Fitting a minibinder to a louse globin

The target is a globin domain-containing protein from Anoplura, the sucking lice. Its sequence, which may be just one domain of the protein, is: MGLENSKVIPMTSDDFENVQNSWKVVMQNAEENGMFIFKTFLEKHNYFSFFKKFENTPRDELYQNQVFKNHAANIIQAIDNVILNLDNEALIKSELTALGKMHKKRKITEQQFEELKIVILEILDDVFKLPEDVLKAWSKTLNNAFVFVFDGLAMGE

The starting design is a 66-residue minibinder: MNEEDLSYFELFNRLFQASVDYERYLLRNPEPTEERRRVEAEYERRVAELEARMDAAAERDDDPGI

Here is the predicted structure of the unmutated complex.
């Protein structure tokens, strides 16, 4: 699929500011918030079995498990890389397309990425209480990022 | 650092950061100098290395890559 980015939603300067400023708040507690996002995702969708190295770790010990902590840190770092470079669509497209290509041989599909997107948006709404216009800017951002990932998934044959 | 068996996701984040650093370098150094050529060559070598390690990590099937 060599489709142009017709599914990408244009973002305004206000959208960039809203996302970048609200993200700074999340990053004040990056490790804890990253672990919370990841744990929430795994619990909501029953995906602990994907992670053999901590699937049997008791839930009240999970935040002390180094493998879990490292993976959560990778998630928050990936989001941070995207948010800090929102004004560089070419870079974001290139890197996220590459990420999608590399997932081809794994059991991960568009479904898991969509599910993660929804978890992130729910946490921003329910925990961080972000205003509706900020949440809409986040929705555009995550939609656009995952369009590039999905393009990569389609190419990885 | 923990070099052995770096996860696919860790390697991806390293690749992303390397690309960010390279683009920042290009913005700061717009002249086509010999130094710029050397930096570009090193970046390309680093990308190839990281991508090869990502391929290997993906084949291990021990990192779901979410």
């Amino acid at each position: 699929m060599g489709l142009e980015n017709s599914k990408v939603i244009p973002m305004t300067s206000d959208d960039f500011e809203n996302v970048q400023n609200s993200w700074k708040v999340v990053m004040q507690n990056a490790e804890e918030n990253g672990m919370f996002i990841f744990k929430t995702f795994l619990e909501k969708h029953n995906y602990f079995s994907f992670f053999k190295k901590f699937e049997n770790t008791p839930r009240d010990e999970l935040y002390q498990n180094q493998v879990f902590k490292n993976h959560a840190a990778n998630i928050i770092q990936a989001i941070d890389n995207v948010i800090l470079n929102l004004d560089n669509e070419a870079l974001i497209k290139s890197e996220l397309t590459a990420l999608g290509k590399m997932h081809k041989k794994r059991k991960i599909t568009e479904q898991q990425f969509e599910e993660l997107k929804i978890v992130i948006l729910e946490i921003l709404d329910d925990v961080f209480k972000l205003p509706e216009d900020v949440l809409k800017a986040w929705s555009k951002t995550l939609n656009n990022a995952f369009v590039f990932v999905f393009d990569g998934l389609a190419m990885g044959e | 650092m923990n070099e052995e068996d770096l996860s696919y996701f860790e390697l991806f984040n390293r690749l992303f950061q390397a690309s960010v650093d390279y683009e920042r370098y290009l913005l700061r150094n717009p002249e086509p100098t010999e130094e710029r050529r050397r930096v570009e060559a090193e970046y390309e070598r680093r990308v190839a290395e990281l991508e090869a390690r990502m391929d290997a990590a993906a084949e291990r099937d021990d990192d779901p890559g979410i």

The site includes a helical face, from target H71 to M102, and a largely hydrophobic pocket around target F41, I108 and F113. The binder lays its first helix along the face and reaches the pocket with its C-terminal tail. Each candidate is compared with the baseline, the best design so far. All structures and binding verdicts here are computed, with no experiment behind them.

Candidate 1. What do F16M and I66F do together? Binder F16 rests on target N81, V82, L91 and E95, while I66 touches target F41 and I108 and hydrogen-bonds through its backbone to H71. Prediction: the effect is strongly negative, with no reliable binding mode. Methionine may miss the ring's broad contact, or phenylalanine may crowd the pocket.

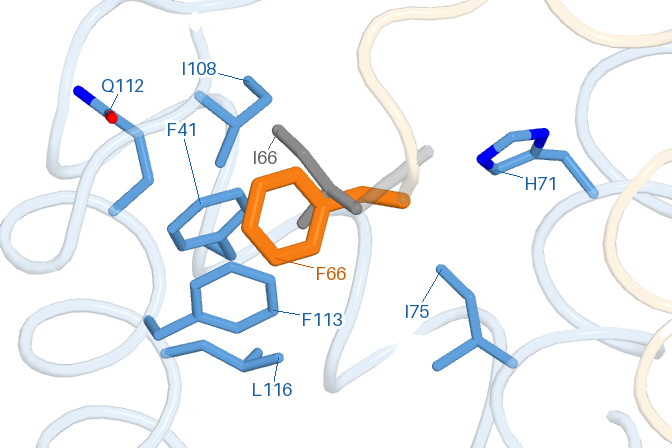
I66F near target F41, I108 and F113, with the old side chain gray, the new one orange and target residues blue. The close-ups each come from a single predicted structure, whose polar contacts are dashed; the text goes by what most predictions agree on, which may be fewer bonds.

Candidate 2. How do F9I, N13A and V20D fare? Binder F9 lies against target N74, I75 and A78. N13 hydrogen-bonds to the target's N74 backbone and touches Q77 and A78, and V20 meets target N85 and L91. Prediction: the edits greatly destabilize the complex, leaving its geometry uncertain. Reshaping a hydrophobic contact, removing a hydrogen bond and placing charge near a leucine could each contribute.

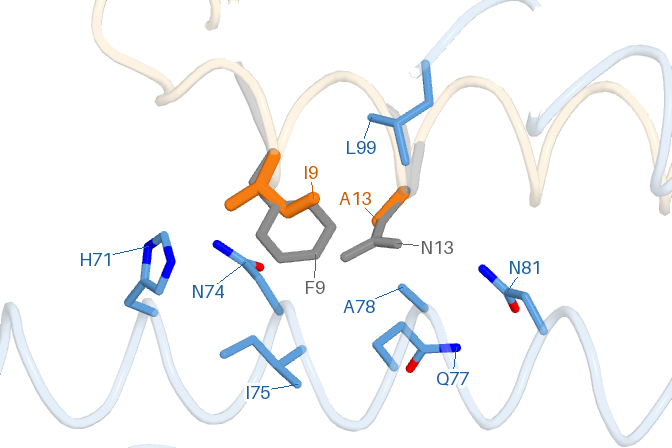
F9I and N13A, overlaid on the baseline's pose, near target N74, I75 and A78.

Candidate 3. What about F16Y with D61Q? Binder F16 covers the patch around target V82 and L91, while D61, in the tail, only grazes target R106. Prediction: the modelled interaction gets much weaker, and no dependable pose emerges. Tyrosine's hydroxyl may fit the patch poorly, although the tail edit cannot be excluded.

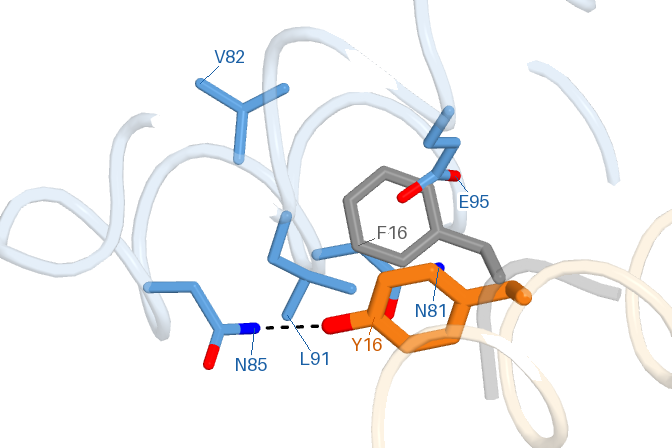
F16Y beside target N81, V82, L91 and E95.

Candidate 4. What happens with S19D? Binder S19, on the first helix, hydrogen-bonds to target E95. Prediction: the effect is positive, and this becomes the baseline. D19 sits against E95, where like charges should repel, so local chemistry does not explain the gain. A shift in seating might: binder F9 now reaches target L99, E10 reaches N74 and I66 reaches F51, though E23 loses its packing on L91 and P64 on I108.

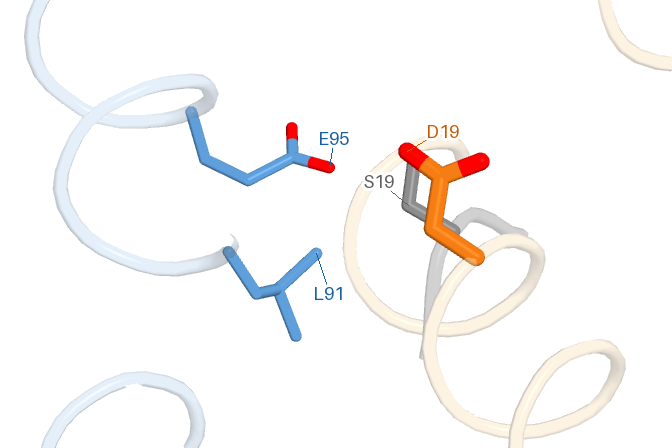
S19D with target L91 and E95.

Candidate 5. Does R60Q matter? Binder R60, in the tail, only brushes target R106. Prediction: the modelled interaction is essentially unchanged, so the baseline stays. Q60 makes no lasting contact, and binder I66 trades target F51 for F113. This side chain seems to contribute little.

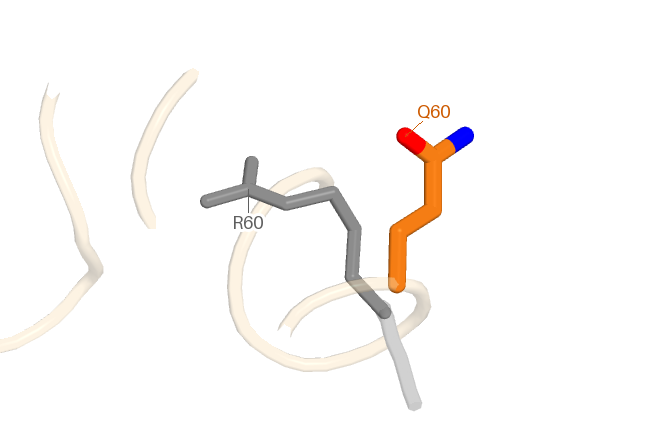
R60Q, with no target residue close enough to draw.

Candidate 6. How does the target respond to F9N? Binder F9 contacts target N74, I75, A78 and L99. Prediction: the edit sharply destabilizes the complex, and the binder has no trustworthy placement. A small polar amide is probably a poor cover for this mostly nonpolar surface.

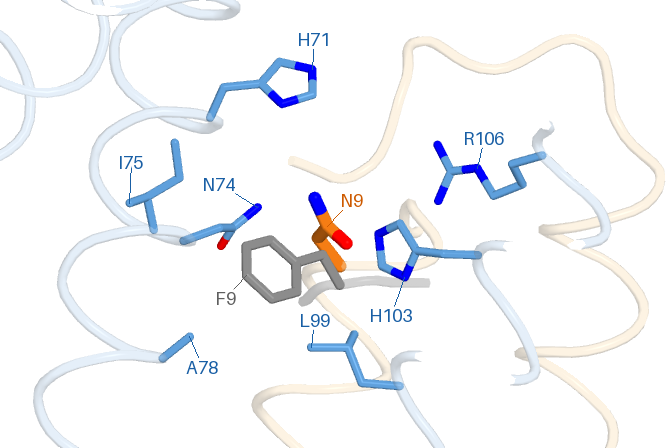
F9N among target N74, I75, A78 and L99.

Candidate 7. What follows from Y8F? Binder Y8 leans on target L99 and M102, and hydrogen-bonds to the backbone of A98. Prediction: the modelled interaction gets stronger, and F8 is carried forward. The hydrogen bond goes, but the ring keeps L99 and M102 and adds target H103. Without its hydroxyl, it may settle more snugly.

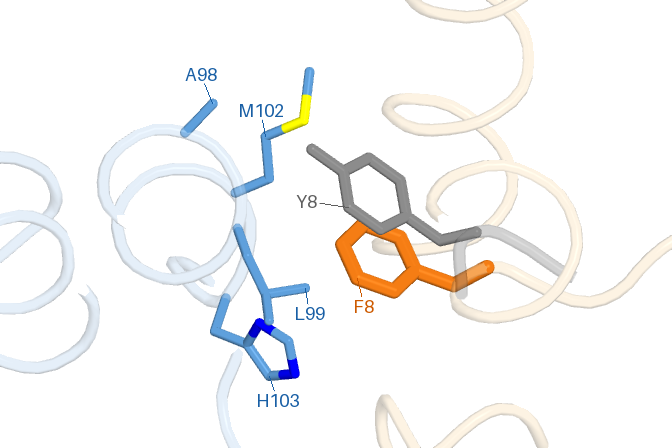
Y8F beside target A98, L99, M102 and H103.

Candidate 8. And F8L at the same position? The binder's ring currently touches target L99, M102 and H103. Prediction: the effect is about neutral, and F8 stays. Leucine keeps M102 and H103 but loses L99, while binder N13 gains hydrogen bonds to target N81 and the A78 backbone. Hydrophobic bulk appears to matter more here than aromaticity.

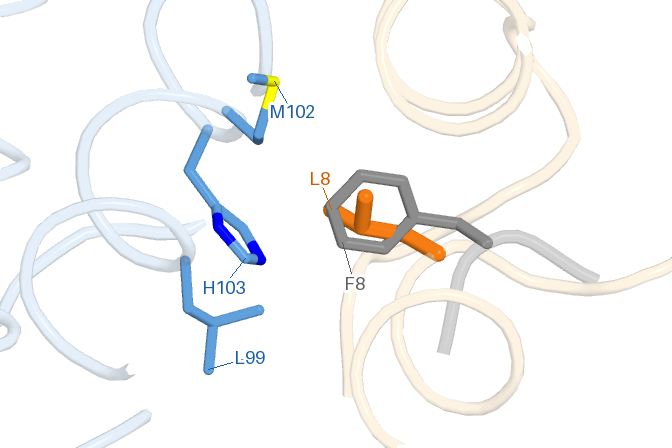
F8L with target L99, M102 and H103.

Candidate 9. Where do F9T, F16H and D19A lead? Binder F9 spans target N74, I75, A78 and L99, F16 touches N81, V82 and E95, and D19 adjoins E95. Prediction: the effect is heavily negative, with no credible docked arrangement. Making both phenylalanine sites more polar probably outweighs any relief of charge repulsion, though the edits cannot be separated.

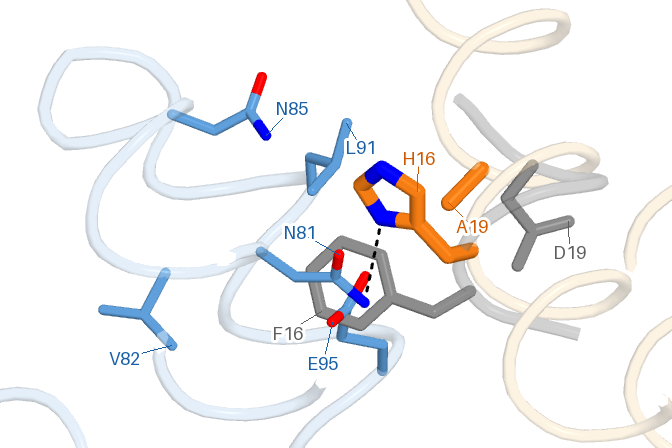
F16H and D19A near target N81, V82 and E95.

Candidate 10. What does E23S do? Binder E23, farther along the first helix, hydrogen-bonds to target N88. Prediction: the edit destabilizes the complex and is not kept. Serine holds no steady contact, presumably being too short, and the salt bridge from binder D62 to target K53 also disappears.

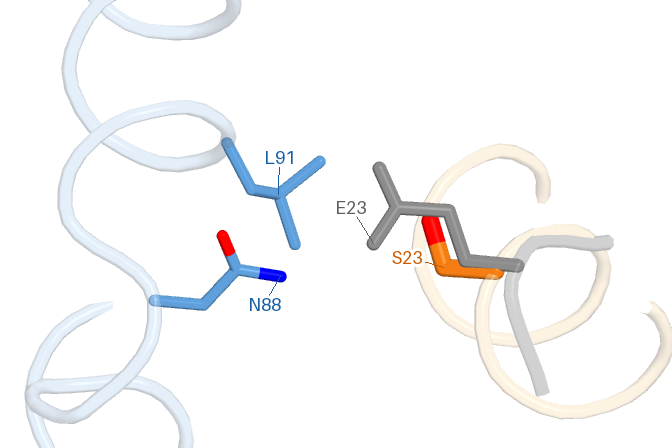
E23S near target N88 and L91.

Candidate 11. How about F16Q with E23N? Binder F16 sits on target N81, V82 and E95, and E23 bonds to N88. Prediction: the modelled interaction becomes far weaker, with no convincing pose. Glutamine gives up the nonpolar ring and asparagine shortens the reach toward N88, so both may cost something.

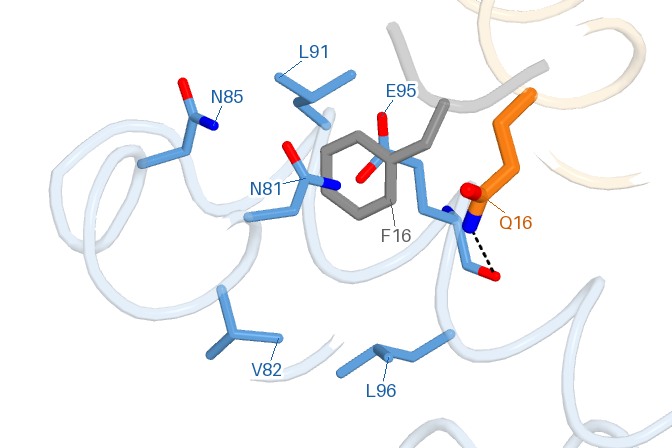
F16Q beside target N81, V82, L91 and E95.

Candidate 12. What comes of F9L and V20A? Binder F9 meets target N74, I75, A78 and L99, while V20 by now only skims N85 and L91. Prediction: the pair stabilizes the complex, giving a new baseline. L9 keeps N74 and I75, and A20 remains marginal. Binder F16 gains target N85, and N13 bonds to N81 and the A78 backbone. Smaller nonpolar side chains may let the helix nestle closer, but those N13 bonds also appeared with F8L, without a net gain.

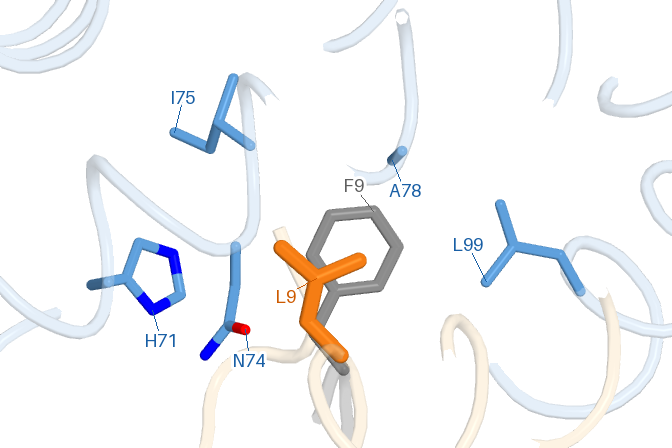
F9L among target N74, I75, A78 and L99.

Candidate 13. What is the effect of Q17R with G65S? Binder Q17 lightly touches target N81, and the backbone of G65 hydrogen-bonds to target H103. Prediction: the effect is negative, so the baseline stands. R17 finds no stable partner, while S65 keeps the bond and presses against H103. Binder S7 gains a bond to target N74, but F12 loses L96, D63 its salt bridge to R106, and I66 its backbone bond to H71. Replacing flexible glycine may displace the tail.

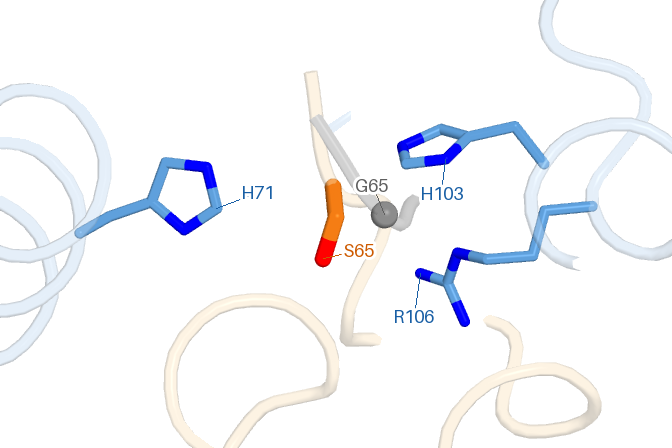
G65S with target H71, H103 and R106.

Candidate 14. Does I66V change things? Binder I66 now contacts target F41, I108, Q112, F113 and L116, with its backbone bonded to H71. Prediction: the modelled interaction gets weaker, and isoleucine stays. Valine retains F41, I108 and the hydrogen bond but loses Q112, F113 and L116. Being one carbon smaller, it likely underfills the pocket.

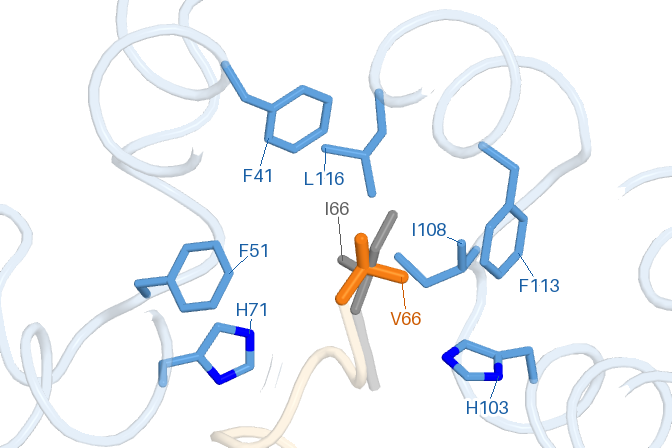
I66V among target F41, I108, F113 and L116.

Candidate 15. How do E10A, E23S and A58L combine? Binder E10 rests on target N74, E23 bonds to N88, and A58, on the second helix, has only faint contact with M102 and R106. Prediction: the effect is positive, and all three edits enter the baseline. A10 and S23 keep only light contacts, while L58 packs against target M102 and binder L9 gains H71. The backbones of binder L58, R60 and D63 bond to target K107, as the bonds from A57 and D63 to R106 disappear. Since E23S alone was unfavorable earlier, leucine's added packing is a plausible driver, though it is never isolated.

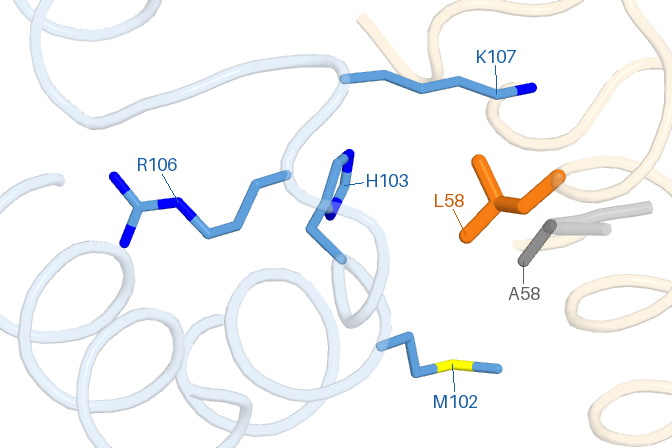
A58L near target M102, R106 and K107.

Candidate 16. What do L15P and I66D bring? Binder L15, in the first helix, just reaches target E95, while I66 fills the pocket around F41 and F113. Prediction: the pair severely destabilizes the complex, leaving no well-defined pose, and is dropped. Proline tends to break helices, and burying aspartate among hydrophobic residues is costly, so either could be responsible.

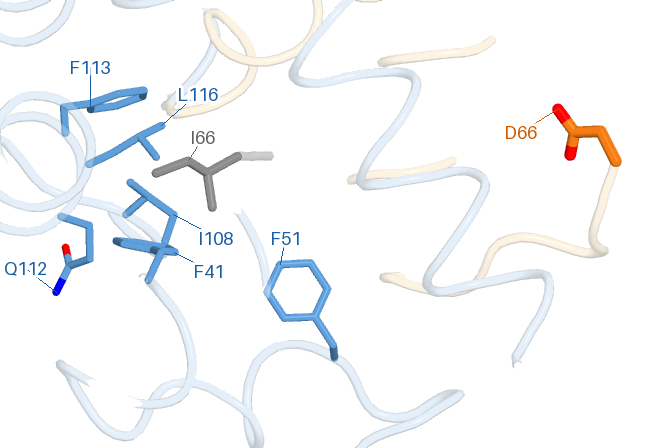
I66D, overlaid on the baseline's pose, near target F41, I108, F113 and L116.

The best design is candidate 15, carrying Y8F, F9L, E10A, S19D, V20A, E23S and A58L. Its interface is modelled with confidence, and its predicted binding is far better than the starting design's. Its sequence is: MNEEDLSFLALFNRLFQADADYSRYLLRNPEPTEERRRVEAEYERRVAELEARMDAALERDDDPGI

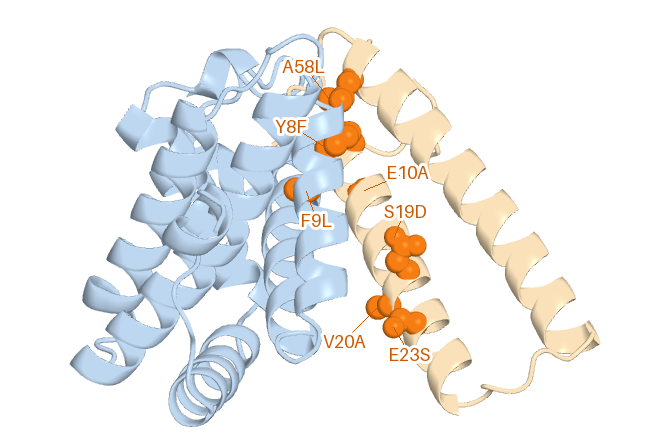
The final complex, with the target pale blue, the binder pale orange and side chains that differ from the start as orange spheres.

For this target, the predictions favor a helix with a hydrophobic stripe: phenylalanine or leucine at binder position 8 against target M102 and H103, leucine at 9 against I75, F12 against L96 and L99, and F16 over V82 and L91. Binder N13 adds hydrogen bonds around target N74, A78 and N81. Aspartate at 19 is favored over serine, for unclear reasons.

Beyond that helix, the best model has binder L58 on target M102, tail backbone bonds to K107, H103 and H71, P64 against F50 and F51, and I66 filling the pocket. The predictions argue against a polar residue at binder position 9 or a smaller one at 66. They also suggest keeping F16 and G65 and avoiding proline in the first helix or an acidic side chain in the pocket, although that evidence comes only from combined edits.